Notebook: VH and VL Edits Against a Corynebacterium DUF3887 Domain-Containing Protein

The target is a DUF3887 domain-containing protein from Corynebacterium, possibly one domain of it: MTATKTTHIAELGEKFLRHIINGEEAETVSMISPKLRKALPWSTIYSVWEDVLTETGAFESFDDTQVTSLGGTRTKEPTSQKLLSKILGTSLVITTLKHEAGEWMARVAFDRHENVIGLLILPVDATEFPF
The starting design is an antibody Fv, a VH paired with a VL, each numbered sequentially: VH: QVQLQQSGPGLVKPSGTLSLTCAVSGASSEDAAAYSWVRQSPGRGLEWIGGIIPNLGIAYSPSLKSRVTMSVDQPKNQFSLHLTSVTAADTAVYYCARGEKGLGYWGQGTLVTVSS VL: DIQLTQSPSSLSVSVGDRVTITCRASQALSKRLAWYQQKPGKAPKLLLYAVDNLESGVPSRFSGSGSGTDFTLTISSLQPEDFATYYCQHGALTRFFGGGTKVEIK

Computed backbone of the complex, before any changes:
């Protein structure tokens, strides 16, 4: 992945998260792969975001946004992760969400068409997660 | 006809690991549902242990998070609870539950007793 | 941590009474507040979600209201099958429960 493409994917990851942060339903949904919209409906995404706000207060900034490739060695996985690991050109954006009273790790997976195919919002100290 | 069927041992020795599994039937594993474990000690209220929304997040009760692990096996439509280093204080009825807007579906409950 | 305090912890009432149960949060909450009914030896049953939406099959005598830190479950005319313990709960991923309110026969 070239430096220009890495920068672009990182910006897409933060853009997707910023749409959620700003409560922008249509913009968020438009970035999600049609194949995943049933599994990632806006009401579910926003309910998790509201829990994040309740526990740790207002969002302040992204920190240490990184891009990596999903792929390589495949292990035993649930069906949804198995799909992600088999899609060529999959990219993963990983960032820290800094809030008034805590931090979260966000992970956003993109397919080769730059649609979102996965989202995780986890405690920063989480050690087990599907991607 | 969504049903949750719990399985796992009802007796665990102190310092051991409590392990329970909940099998879900009548619902798609691809739905955006929250999967939770909740327990209830004798004569006490409901205590949330942890929850998973597959493809979105995992959270554990702050008081238990150092000892708890949950997982989902989406192909089998099952989710599991592991609680390590148990003491008598962990004796409770354990429920699995599933829902999108609230926990609309509950397992039958499993009494787990921590005793030598 | 969010704490949910239910009031009263118990009450004695008669069939036909209007029952009001309060759930107070330690900080302002979103509208993802649910109410559950539990009878002895049984799993909880979802009554209401998102403050005021009835779960399918729940009688219309149950209603909910509130926002911010104060939420209320109301039973407009208590029926014999409504003697139970009631719990409020907040969250979607996290599921913090109130301490419960036991509704007993007077």
């Amino acid at each position: 992945m070239t430096a220009t493409k890495t920068t672009h994917i990182a910006e897409l990851g933060e853009k997707f998260l910023r749409h959620i942060i700003n409560g922008e339903e249509a913009e968020t949904v438009s970035m999600i792969s049609p194949k995943l919209r049933k599994a990632l409906p806006w009401s579910t995404i926003y309910s998790v975001w509201e829990d994040v706000l309740t526990e740790t207060g207002a969002f302040e900034s992204f920190d240490d946004t990184q891009v990596t490739s999903l792929g390589g060695t495949r292990t035993k996985e649930p069906t949804s992760q198995k799909l992600l690991s088999k899609i060529l050109g999959t990219s993963l954006v990983i960032t820290t969400l800094k809030h008034e009273a805590g931090e979260w790790m966000a992970r956003v997976a993109f397919d080769r068409h730059e649609n979102v195919i996965g989202l995780l919002i986890l405690p920063v100290d989480a050690t087990e997660f599907p991607f | 006809q969504v049903q949750l069927q719990q399985s796992g041992p009802g007796l665990v020795k102190p310092s051991g690991t409590l392990s329970l599994t909940c099998a879900v039937s009548g619902a798609s594993s691809e739905d955006a549902a929250a999967y939770s474990w909740v327990r209830q000690s004798p004569g006490r209220g409901l205590e949330w242990i942890g929850g998973i929304i597959p493809n979105l997040g995992i959270a554990y009760s702050p008081s238990l998070k150092s000892r708890v692990t949950m997982s989902v096996d989406q192909p089998k439509n099952q989710f599991s609870l592991h609680l390590t280093s148990v003491t008598a204080a962990d004796t409770a009825v354990y429920y699995c539950a599933r829902g999108e807007k609230g926990l609309g579906y509950w397992g039958q409950g499993t009494l787990v007793t921590v005793s030598s | 941590d969010i704490q949910l305090t239910q009031s009263p912890s118990s009450l004695s009432v008669s069939v036909g009474d209007r029952v009001t149960i309060t759930c107070r949060a330690s900080q302002a909450l979103s509208k993802r507040l649910a109410w559950y009914q539990q009878k002895p030896g049984k799993a909880p049953k979802l009554l209401l979600y998102a403050v005021d939406n009835l779960e399918s099959g729940v009688p219309s005598r149950f209603s909910g209201s509130g926002s911010g830190t104060d939420f209320t479950l109301t039973i407009s005319s208590l029926q014999p099958e409504d003697f139970a313990t009631y719990y409020c709960q907040h969250g979607a991923l996290t599921r913090f429960f109130g301490g419960g309110t036991k509704v007993e026969i007077k």
Every structure and every effect on binding below is computed, a plausible estimate from a prediction model and not something measured at the bench.

The first mutant carries VH I58L and VL L93D, and its predicted affinity falls far below that of the starting design. In the starting model, I58 in CDR-H2 lightly touches target I121, L122, P123 and E128. L93 in CDR-L3 rests against V48, while its backbone hydrogen-bonds D51. Neither new side chain has a reliable predicted placement. A likely factor is the aspartate, which swaps an oily contact for a negative charge close to the target's own acidic D51. The starting design remains the best so far.

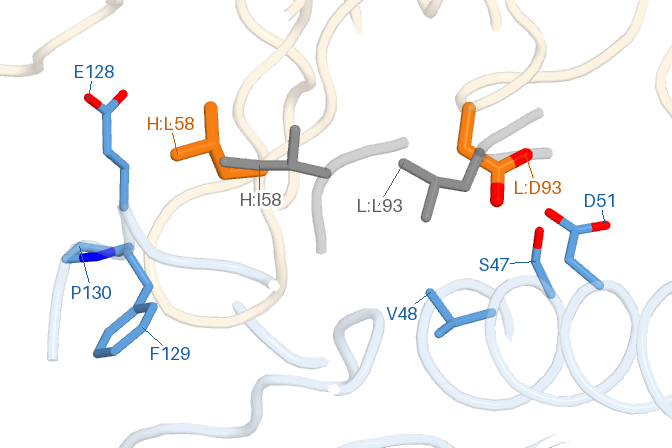
VH I58L and VL L93D near target S47, V48, D51, E128, F129 and P130, with old side chains in gray, new ones in orange and target residues in blue. Only one of the repeated predictions is pictured each time, with dashes for its possible hydrogen bonds; some don't hold up in repeat predictions, and the text doesn't count them.

The next mutant pairs VH L56R with VL T94R, and computed binding goes down by a large margin. L56 sits in CDR-H2, where its side chain packs against target T44, I45, V48 and L119 and its backbone pairs with the backbones of L119 and I121. T94, in CDR-L3, offers D51 a backbone hydrogen bond. Neither arginine is placed with confidence. Arginine is long and charged, so it probably suits the mostly oily surroundings of L56 poorly. Neither edit is kept.

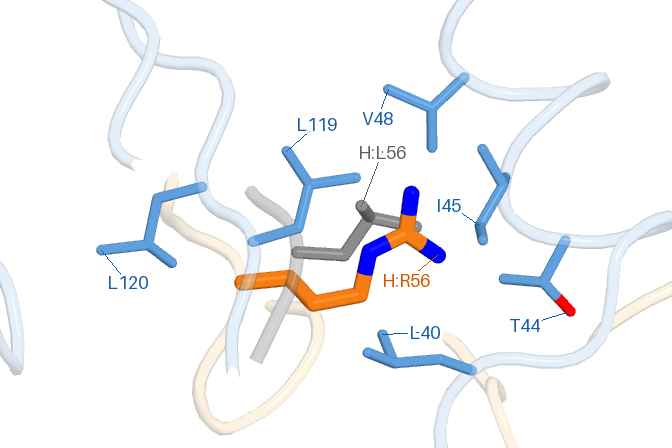
VH L56R, laid onto the earlier design's pose, near target L40, T44, I45, V48, L119 and L120.

VH A32W and VH I53V are tried together, and the pair is expected to hurt binding severely. A32 in CDR-H1 is a small residue lying against target P41 and T44; I53 in CDR-H2 also leans on T44. The model gives no trustworthy position for either replacement. Tryptophan is far larger than alanine, so crowding beside P41 and T44 is a reasonable guess, though the I53V edit could also contribute. Both positions revert.

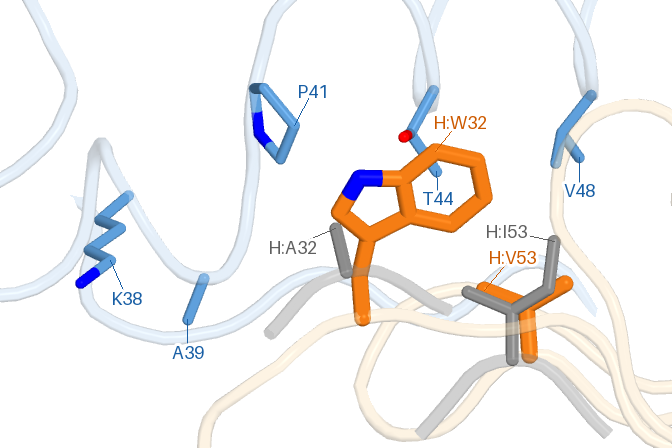
VH A32W and I53V near target K38, A39, P41, T44 and V48.

In VL, G91R and F96W go in together, both in CDR-L3. Predicted affinity drops steeply. Before the edits, G91 only grazes target D51 and F96 only grazes E55, so no strong contact is given up directly. With the new residues, the model no longer settles on a dependable pose. Arginine's charge should suit an acidic neighbor, so the added bulk at a glycine seems the likelier problem. The starting design still leads.

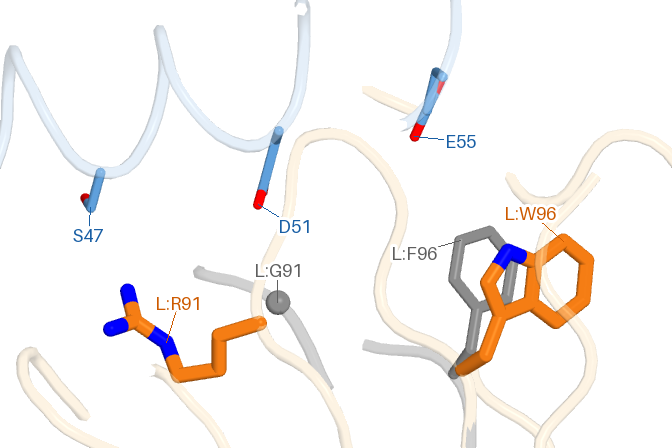
VL G91R and F96W, laid onto the earlier design's pose, near target S47, D51 and E55.

Another CDR-H2 mutant combines VH N55V and VH G57Y, and computed binding goes down plainly. N55 makes light contact with target L40, L119 and L120, and G57 with L120, I121 and L122. Neither valine nor tyrosine gets a dependable placement. Valine's oily character matches those neighbors, so polarity alone does not account for the loss; the large ring replacing a glycine may be part of it. The edits are dropped.

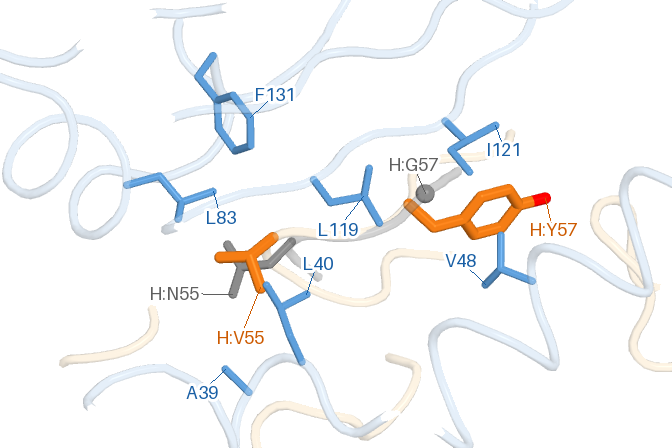
VH N55V and G57Y near target A39, L40, V48, L83, L119, I121 and F131.

VH D31N and VL R32N each turn a charged side chain into a neutral one, and predicted affinity rises by a large margin. D31, in CDR-H1, had a salt bridge with target K38; N31 merely touches K38 and A39. R32, in CDR-L1, had salt bridges with E50 and D51, while N32 hydrogen-bonds S47, including its backbone, and D51. Nearby, the backbone of VH E30 now pairs with A39 and that of VH A32 with K38, although A32 loses its packing on T44, VL I2 its packing on T54 and VL T94 its bond to D51. Perhaps compact, neutral asparagines fit here better than the charged pairs did, but the two edits arrive together and cannot be ranked. Both carry forward in the best design so far.

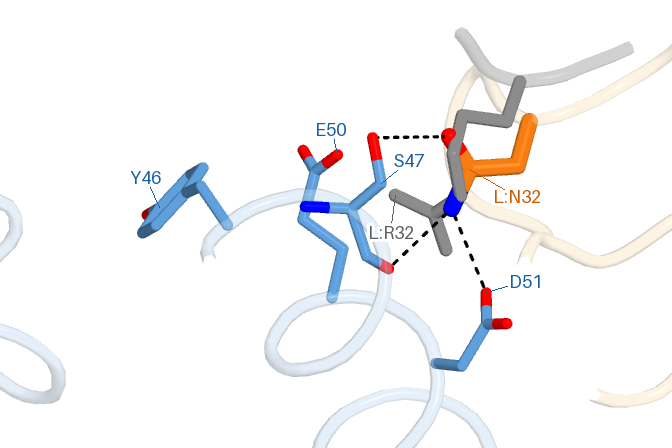
VL R32N near target Y46, S47, E50 and D51.

Onto that design go VH N55L and VL H90F, and the pair is expected to help, by a clear amount. In CDR-H2, L55 keeps the backbone pairing with target L119 and adds side-chain packing on L36, L40 and L83, where N55 had none. In CDR-L3, H90 only brushed D51 and T54, whereas F90 packs on T54. VH L56 also gains contact with I45, and the backbone bond between VH E30 and A39 disappears. Oily side chains meeting oily target residues is a natural explanation around L55, though the phenylalanine may share the credit. Both edits join the best design so far.

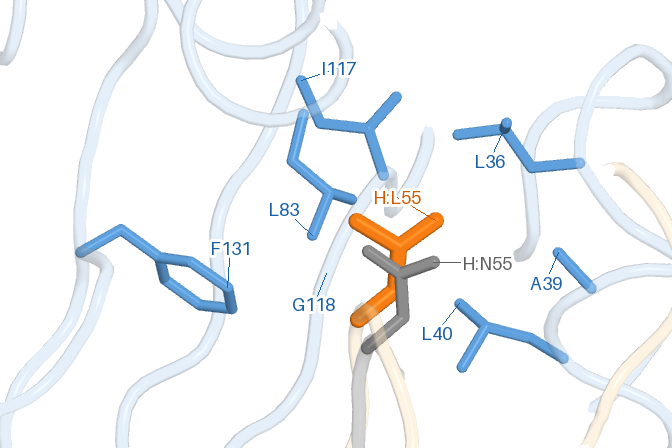
VH N55L near target L36, A39, L40, L83, I117, G118 and F131.

VH P54Y is combined with VL N32R, which restores the arginine of the starting design. Computed binding falls sharply. P54, in CDR-H2, has only light contact with target A39 and L40, while N32 holds its hydrogen bonds to S47 and D51. In the mutant neither residue is positioned with confidence. Losing the compact asparagine is one possible cause and the bulky tyrosine another; the pair does not separate them. P54 and N32 stay.

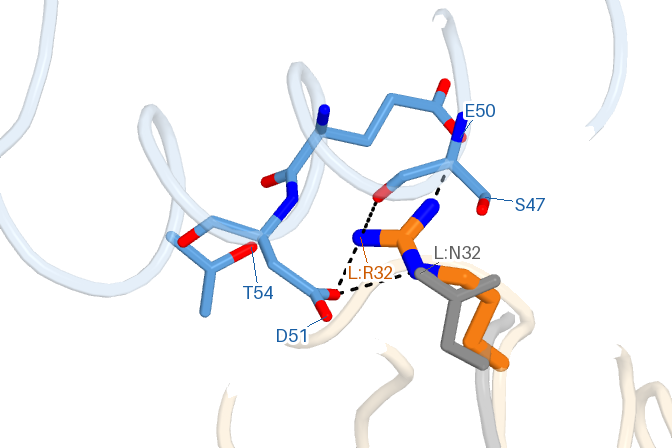
VL N32R near target S47, E50, D51 and T54.

VH N31D, which brings back the original aspartate, is tested with VH L55F, and predicted affinity is essentially unchanged. D31 touches target K38 and A39 as lightly as N31 does, without regaining its salt bridge. F55 keeps the backbone bond to L119 and packs on L36, A39, L83, L84 and I87. VH E30 regains its backbone bond to A39, while L56 loses its packing on I45. The larger aromatic ring seems to be tolerated in this oily patch, unless the two edits offset each other. With no gain, N31 and L55 remain.

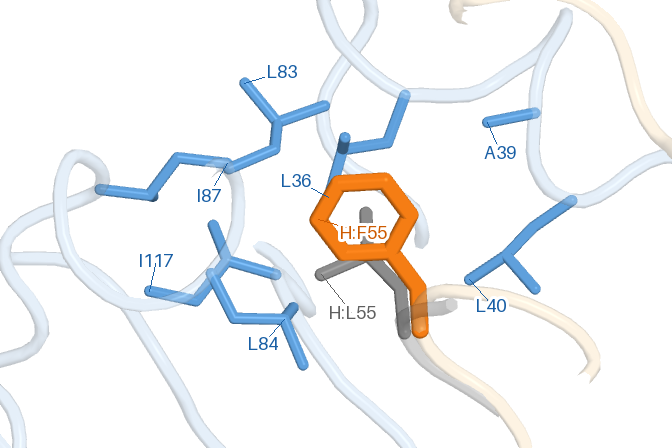
VH L55F near target L36, A39, L40, L83, L84, I87 and I117.

Two glycines change in the next mutant, VH G57R and VL G91P, and computed binding goes down clearly. R57 packs on target V48, a contact G57 lacked, and VH E30 regains its backbone bond with A39. In VL, however, P91 has no lasting target contact, N32 loses its hydrogen bonds to S47 and D51, and F90 no longer packs on T54. Rigid proline in CDR-L3 may disturb its neighbors, but G57R could be involved too. Both glycines return.

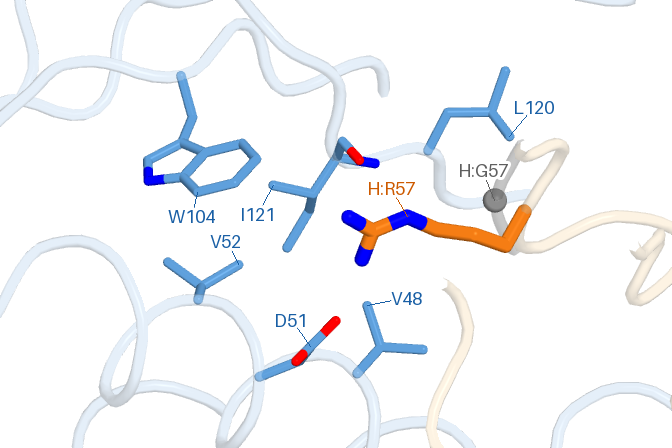
VH G57R near target V48, D51, V52, W104, L120 and I121.

VH L55P and VL A92G come next, and they are expected to hurt binding badly. L55 packs on target L36, L40 and L83 and shares a backbone bond with L119; A92, in CDR-L3, packs on S47 while its backbone bonds to D51. Neither replacement has a reliable pose. Proline constrains the backbone and offers less oily surface than leucine, a plausible source of trouble, though the glycine may add to it. L55 and A92 are retained.

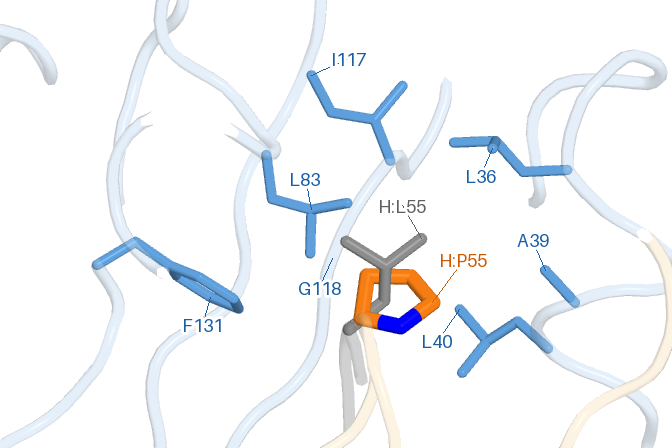
VH L55P near target L36, A39, L40, L83, I117, G118 and F131.

VH I53L and VH P54L sit side by side in CDR-H2, and predicted affinity falls heavily. Little in the contacts accounts for so large a drop. L53 still packs on target T44, as I53 did, and L54 still makes only slight contact, now with A39 and L83. VH E100 even gains a hydrogen bond to T44, while L56 gives up its packing on V48. That loss may matter, but it looks too small to be the whole story. I53 and P54 stay in the best design so far.

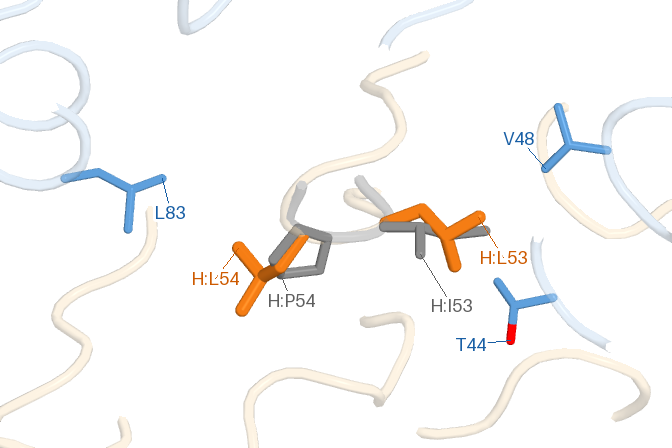
VH I53L and P54L near target T44, V48 and L83.

A subtler-looking mutant has VH L55I and VL S30A, yet computed binding drops by a large margin. I55 packs on target L36, A39 and L83 and keeps the backbone bond to L119. In CDR-L1, A30 still packs on E50, as S30 did, and its backbone gains a bond to T54. The one listed loss is the backbone bond from VL L93 to D51. These contacts do not explain the result, and the two edits are not separated. L55 and S30 are restored.

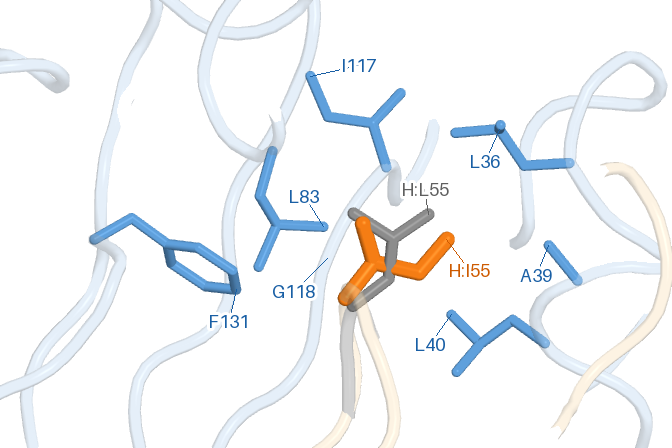
VH L55I near target L36, A39, L40, L83, I117, G118 and F131.

VH L56P and VL A28L are made together, and predicted affinity falls far below the best design so far. L56 packs on target T44, I45, V48 and L119 and pairs with the L119 backbone, while A28, in CDR-L1, only skims T54. The model places neither new residue dependably. Proline probably cannot replace both the oily contacts and the backbone pairing of L56, though A28L may contribute. Neither edit is kept.

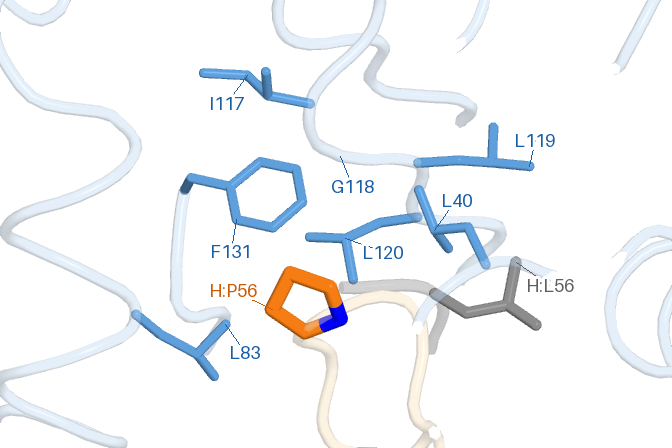
VH L56P, laid onto the earlier design's pose, near target L40, L83, I117, G118, L119, L120 and F131.

VH E30Y and VL S30N are added together, and computed binding goes up clearly. In CDR-H1, E30 had a salt bridge with target K82; Y30 just touches K38 and A39. In CDR-L1, S30 only packed on E50, whereas N30 keeps that packing and adds hydrogen bonds to the E50 backbone, D51 and T54. VH Y60 gains a hydrogen bond to E128, while the backbone bond from VL L93 to D51 is lost. Asparagine's polar side chain suits these polar neighbors, a likely reason for the gain, but any share due to E30Y is unknown. Both edits are carried forward.

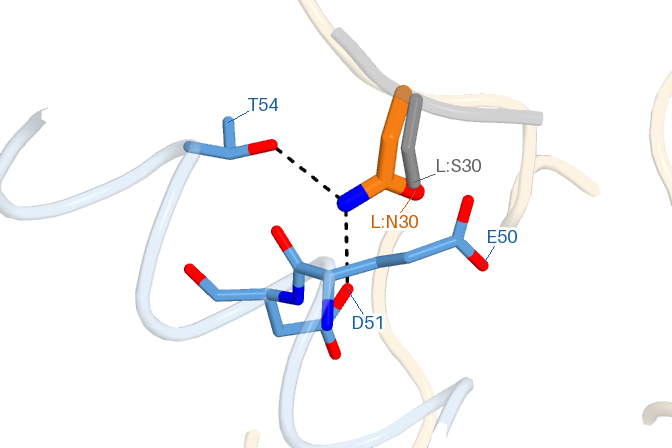
VL S30N near target E50, D51 and T54.

This mutant is the best design overall, with predicted affinity far above the start. It carries VH E30Y, D31N and N55L with VL S30N, R32N and H90F: VH: QVQLQQSGPGLVKPSGTLSLTCAVSGASSYNAAAYSWVRQSPGRGLEWIGGIIPLLGIAYSPSLKSRVTMSVDQPKNQFSLHLTSVTAADTAVYYCARGEKGLGYWGQGTLVTVSS VL: DIQLTQSPSSLSVSVGDRVTITCRASQALNKNLAWYQQKPGKAPKLLLYAVDNLESGVPSRFSGSGSGTDFTLTISSLQPEDFATYYCQFGALTRFFGGGTKVEIK

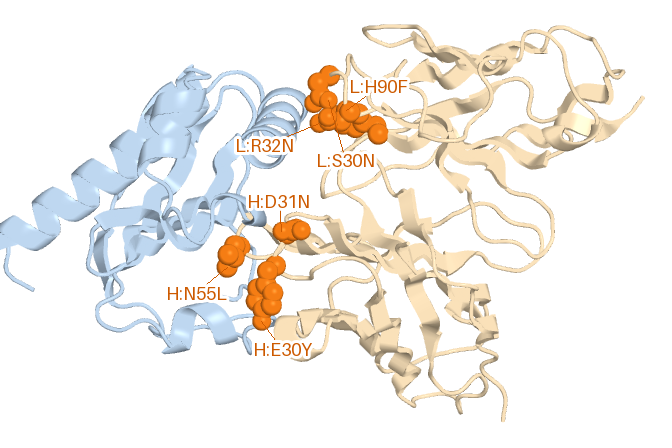
The whole final complex, with the target in pale blue, the binder in pale orange and the side chains that differ from the start as orange spheres.

Taken together, the predictions favor a VH that presents oily side chains and a VL that presents small polar ones. In CDR-H2, L56 packs on target T44, I45, V48 and L119, and both arginine and proline there coincide with large losses. Beside it, position 55 faces L36, L40 and L84 in the final model. Leucine does well there and phenylalanine holds level, while valine, isoleucine and proline all appear in weaker mutants, so oiliness alone is not enough. I53, against T44, is best left alone, since both edits tried there accompany large drops.

In CDR-L1, the predictions favor asparagine at positions 30 and 32, where it can hydrogen-bond target S47, E50, D51 and T54. Arginine at 32 seems less suitable despite the acidic neighbors, though its return was tested only alongside P54Y. In CDR-L3, F90 packs on T54 and A92 sits against S47 with its backbone bonded to D51; a negative charge at position 93, near D51, looks unwise. Bulk at VH A32 or G57, and any replacement of VL G91, is also best avoided, with the caution that every edit here was tested in a pair.